# Fitting a nanobody to a DUF3006 domain

How does a binder grip a surface that mixes acidic side chains with exposed aromatic rings? It must supply polar partners for the first and close packing for the second, often from the same loop. That is the problem posed by this site on a DUF3006 domain-containing protein from Gammaproteobacteria.

Target sequence: MKFDMSIDDNYASFIDKESGEAVFVESFDNVDFEVRIGTVTDSQEAGIIRAKTSDELNTKLEEVFRKFKGK

Starting nanobody (VHH): QVQLQESGGGLEQAGDSLRLSCAASGLIFSKYRMGWFRQAPGKEREFVAYIRSSSSTTYYTNSVKGRFTISRDNAKNTVYLQMNSLKPEDTAVYYCARPDPSGRARDPASIKYWGQGTQVTVSS

Residues are numbered sequentially along each chain, not by an antibody scheme. Every structure here, and every verdict on whether binding rises, falls or holds, comes from computation rather than measurement.

The site consists of strands carrying the target's Y11, F24, E26, E34, R36 and E45, and loops carrying its N10, F28 and V40 to D42. All mutations are in the binder. Each design is built on and compared with the reference, the best design so far, which is initially the starting nanobody.

## CDR3 and the edge of CDR2

Q: Does P101W/G103Y cost us any binding to the target?

A: Yes, binding is predicted to fall. In the reference's CDR3, P101 packs against the target's T41 and makes a backbone hydrogen bond to R36, while G103 only grazes the target's Y11, E26 and R36. The mutant cannot be placed with confidence. Two large rings may overcrowd the loop, but neither can be blamed individually.

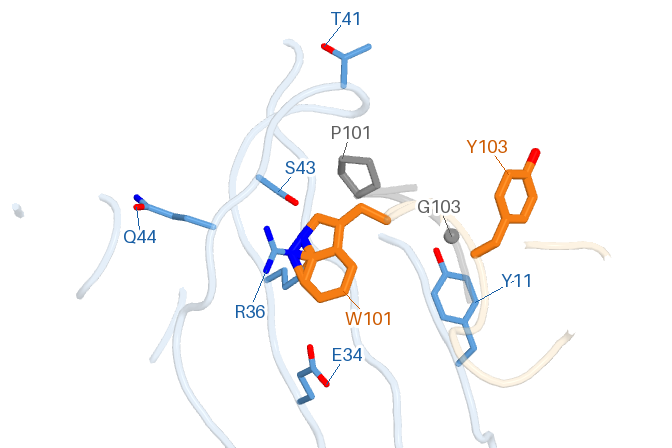
P101W/G103Y near the target's Y11, R36 and T41, with old side chains gray, new ones orange and target residues blue. Here and below, any dashes link polar atoms that lie close in one sampled model; the description keeps to bonds found in a majority of the models.

Q: Could you assess whether Y59A makes this a better or a worse binder?

A: Neither; predicted binding stays comparable. Y59 in CDR2 rests against the target's F28, and alanine keeps that contact, so the tyrosine ring seems dispensable. The reference stays.

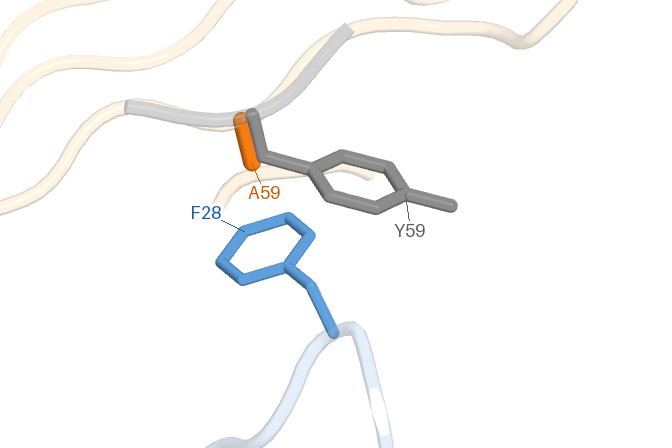
Y59A beside the target's F28.

Q: True or false: Y59N strengthens binding.

A: False; predicted binding weakens. The tyrosine's packing against the target's F28 gives way to an uncertain binding geometry. Since alanine is tolerated, lost bulk is an unlikely cause. A short polar amide may be a poor neighbour for the ring.

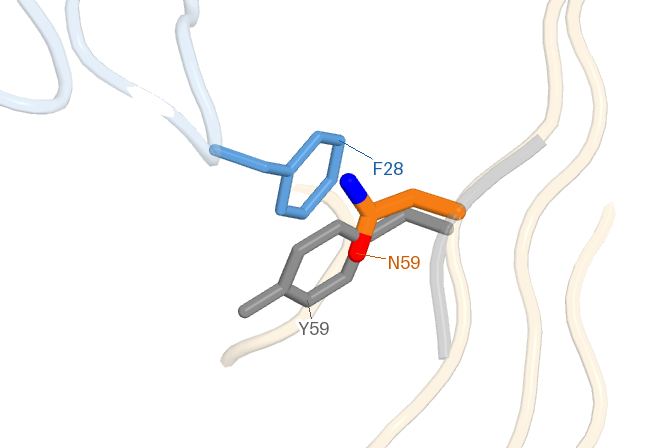
Y59N beside the target's F28.

## CDR3 along Y11 and E26

Q: Do we give up any binding with R104L?

A: Yes, the prediction is for weaker binding. R104 in CDR3 lies against the target's Y11. Leucine might seem a natural partner for an aromatic ring, yet no reliable complex emerges. Its branched, nonpolar side chain may fit badly with the target's polar N10 and E26 nearby.

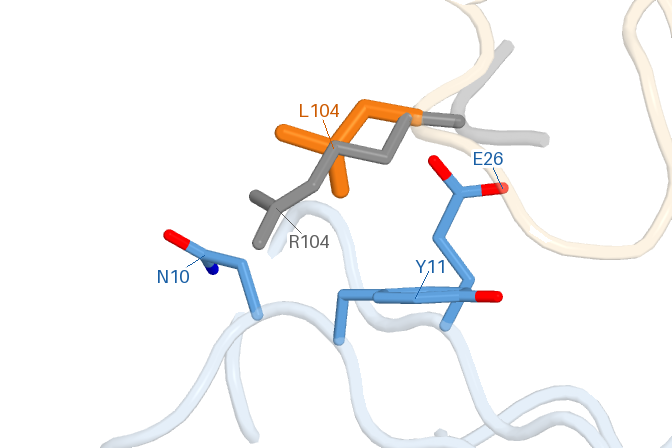
R104L near the target's N10, Y11 and E26.

Q: Would A105R give a better or a worse binder?

A: A worse one, as modelled. A105 in CDR3 hydrogen-bonds to the target's E26 through its backbone. Arginine offers that acid a complementary charge, but the mutant has no dependable placement, perhaps because a long side chain prevents the backbone's close approach.

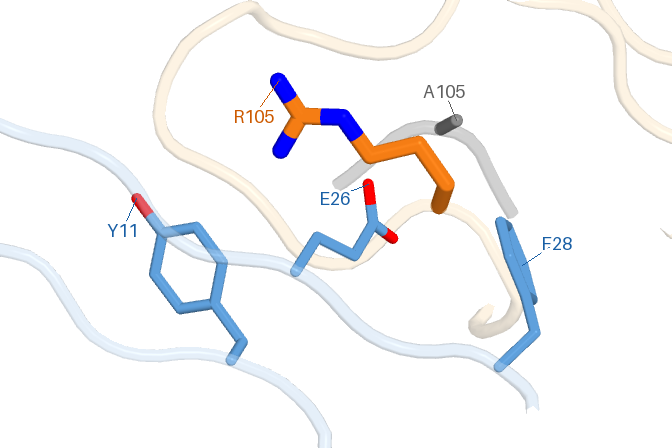
A105R near the target's Y11, E26 and F28.

Q: True or false: G103I/R104L improves binding.

A: False; binding is expected to weaken. The mutations replace a glycine that lightly brushes the target and the arginine lying on its Y11, and the resulting orientation is uncertain. R104L is already unfavorable alone, so all we learn about isoleucine is that it does not rescue it.

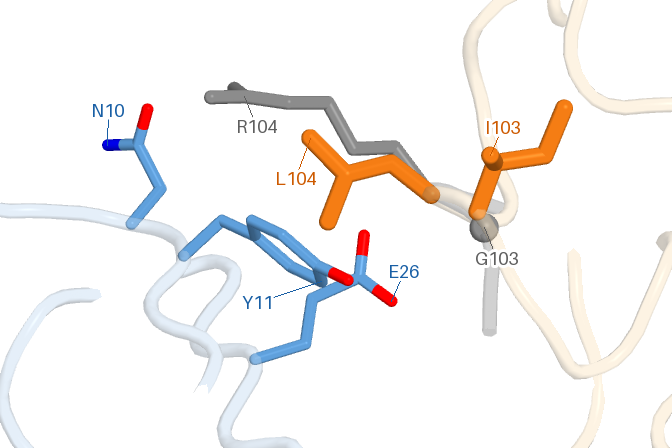
G103I/R104L laid onto the reference's pose, near the target's N10, Y11 and E26.

Q: Does A105E cost us anything in binding?

A: Yes, computed binding drops. Glutamate puts a negative charge where the alanine backbone bonds to the target's E26, and no trustworthy complex results. Repulsion could contribute, but with both charges unfavorable here, limited room is the simpler inference.

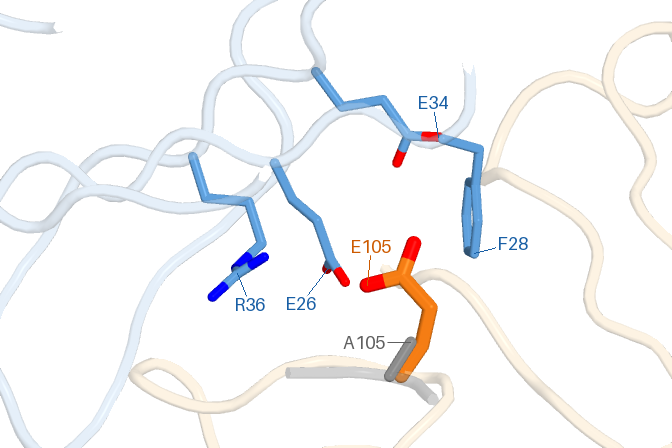
A105E near the target's E26, F28, E34 and R36.

Q: Is the binder better or worse with R104S?

A: Better, by prediction. Serine keeps the packing that arginine made against the target's Y11 and adds a hydrogen bond to E26. A small polar residue apparently satisfies both ring and acid, which leucine's side chain cannot do. This design becomes the reference.

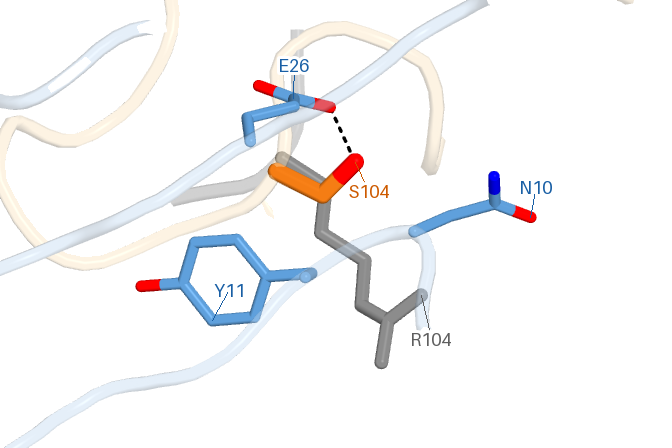
R104S near the target's N10, Y11 and E26.

## The loops carrying F28 and T41

Q: True or false: Y59R strengthens binding.

A: False; predicted binding is essentially unchanged. Arginine packs against the target's F28, as tyrosine does, and adds salt bridges to D29 and E34. The binder's R106 also gains a hydrogen bond to the backbone of the target's S27. These additions bring no clear benefit, possibly because exposed charges are already well served by water. The mutation is not kept.

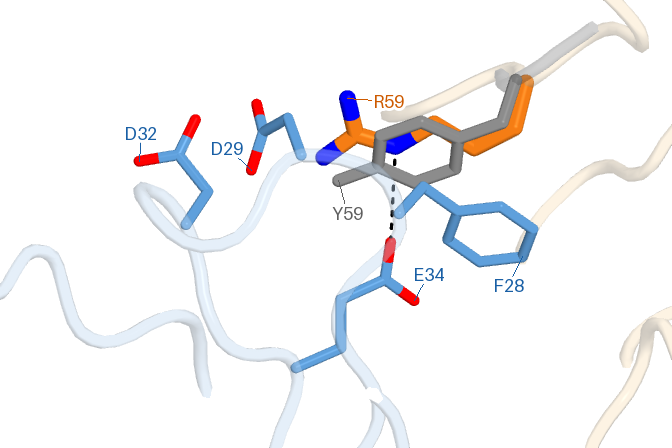
Y59R near the target's F28, D29, D32 and E34.

Q: Does P101V cost us any binding?

A: No, it brings a large predicted gain. In the current reference, proline packs only against the target's T41. Valine reaches V40, T41 and D42 and makes a backbone hydrogen bond to R36, while the binder's S54 gains a backbone-mediated bond to the target's E45. A compact branched side chain, free of proline's ring constraint, probably fits this loop more snugly. The new reference carries P101V/R104S.

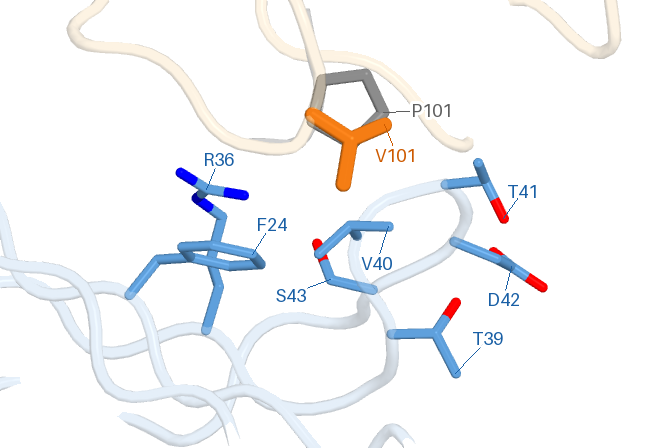
P101V near the target's R36, V40, T41 and D42.

## The polar rim and the aromatic contacts

Q: How would you judge K31Y/S54Y: a better binder or a worse one?

A: Much worse, in the prediction. K31 in CDR1 forms a salt bridge with the target's D42, and S54 in CDR2 hydrogen-bonds to E45 through backbone and side chain. Y31 finds no lasting contact, and Y54 only skims E45. The binder's V101 also loses the target's V40, though R106 gains the bond to S27. Stripping partners from two acids plausibly explains the drop, but each mutation's share is unknown.

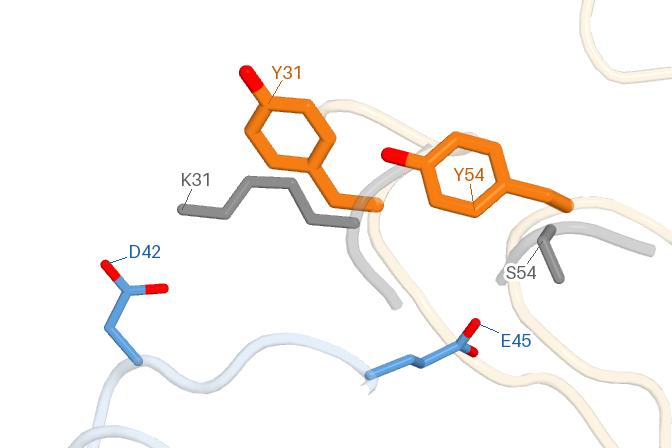
K31Y/S54Y near the target's D42 and E45.

Q: True or false: S54A/R106I tightens binding.

A: False; modelled binding is far weaker. Alanine keeps the backbone bond to the target's E45 but loses the hydroxyl's bond. Isoleucine, in CDR3, packs against the target's F28 as arginine does. Elsewhere the binder's F47, Y50 and R52 lose packing against the target's F28, E34 and I48, respectively. This suggests a wider loosening that cannot be assigned to either mutation.

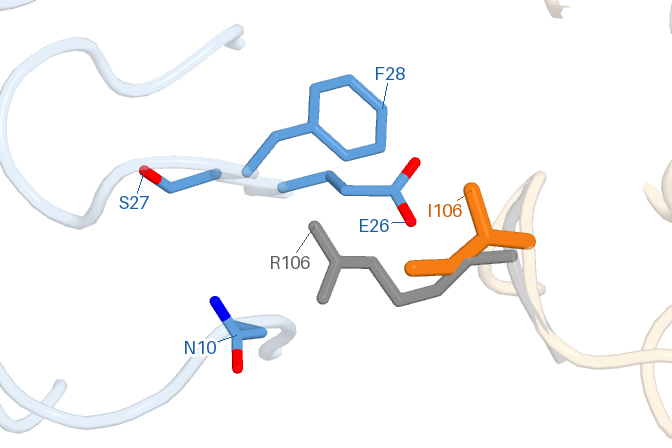
R106I near the target's N10, E26, S27 and F28.

Q: Is any binding lost with S102P?

A: Yes, a great deal is predicted to go. S102 in CDR3 nestles against the target's F24 and V40 and makes a backbone hydrogen bond to Y11. With proline, no convincing bound arrangement is found. Proline lacks an amide hydrogen and restricts the backbone, and either property could disrupt this fit.

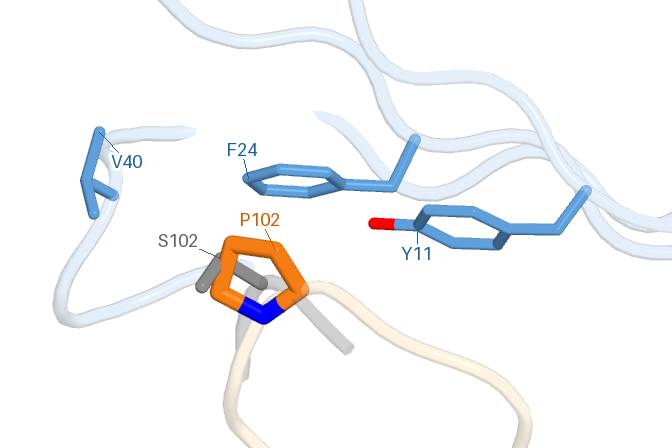
S102P near the target's Y11, F24 and V40.

Q: Does R106Y turn this into a better or a worse binder?

A: A far worse one, as computed. Arginine packs against the target's F28, whereas tyrosine touches N10, E26 and F28. The broader contact does not explain the loss. Arginine's flexibility, or its positive charge near an acidic surface, may matter more.

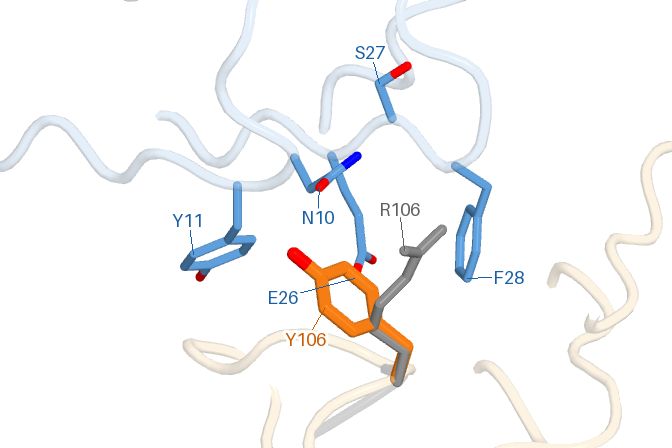
R106Y near the target's N10, E26 and F28.

## Around E34, R36 and E45

Q: True or false: R52N/Y59P strengthens binding.

A: True, predicted binding improves greatly. R52 in CDR2 forms salt bridges with the target's E34 and E45 and packs against both and I48. Asparagine hydrogen-bonds to both acids and packs against E45 alone. Proline preserves the contact with the target's F28, and the binder's R106 gains the bond to the backbone of S27. A shorter polar side chain and a stiffer backbone may seat CDR2 better, but neither mutation is tested alone. Both enter the reference.

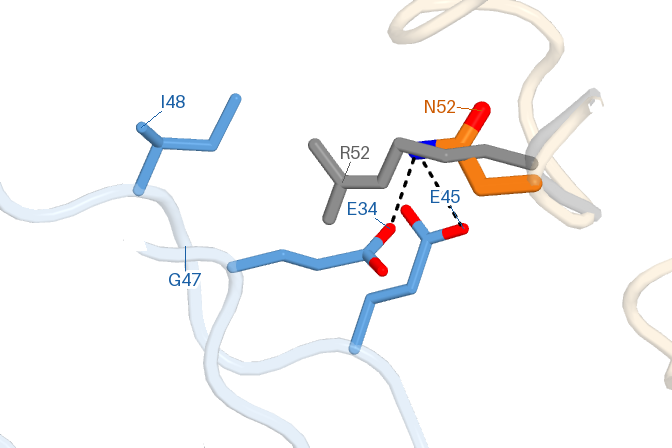
R52N near the target's E34, E45 and I48.

Q: Does R33Q cost us anything in binding?

A: Yes, predicted binding falls sharply. R33 in CDR1 forms a salt bridge with the target's E26 while pressing against the like-charged R36. Glutamine keeps that packing and hydrogen-bonds to R36, but forfeits the bridge. The binder's V101 leaves the target's V40, T41 and D42 for Y11 and F24, and N52 gains packing against E34. The bridge seems to help hold CDR3 in position, outweighing any repulsion. The reference stays.

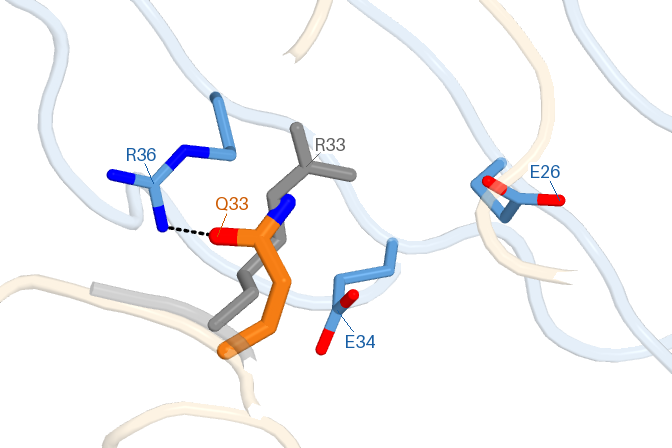
R33Q near the target's E26, E34 and R36.

## The interface as a whole

The best design overall is R52N/Y59P/P101V/R104S. It has a confidently modelled interface and is predicted to bind far better than the starting nanobody.

Its sequence: QVQLQESGGGLEQAGDSLRLSCAASGLIFSKYRMGWFRQAPGKEREFVAYINSSSSTTPYTNSVKGRFTISRDNAKNTVYLQMNSLKPEDTAVYYCARPDVSGSARDPASIKYWGQGTQVTVSS

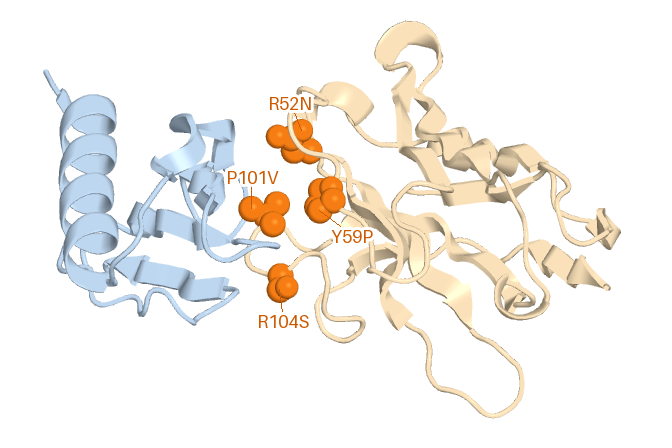
The whole final complex, with the target pale blue, the binder pale orange and side chains that differ from the start as orange spheres.

The predictions favor a compact CDR3: valine at binder position 101 against the target's V40 to D42, and small residues from 102 to 105 along its Y11, F24 and E26. Serine at 104 serves both Y11 and E26. Arginine is preferred at 33, bridging to the target's E26, and at 106, beside its F28.

At the rim, they favor the binder's K31 facing the target's D42, and the short polar N52, S53 and S54 around its E45, although these are not tested singly. The binder's F47, Y50 and P59 pack around the target's F28. Position 59 also accepts tyrosine, alanine or arginine, and proline's benefit is seen only together with N52.

The predictions argue against asparagine at 59, proline at 102, leucine at 104, long charged residues at 105, tyrosine at 106, glutamine at 33, and paired aromatics at 101 and 103 or at 31 and 54. They favor a close fit with well-placed polar partners over added bulk or extra salt bridges.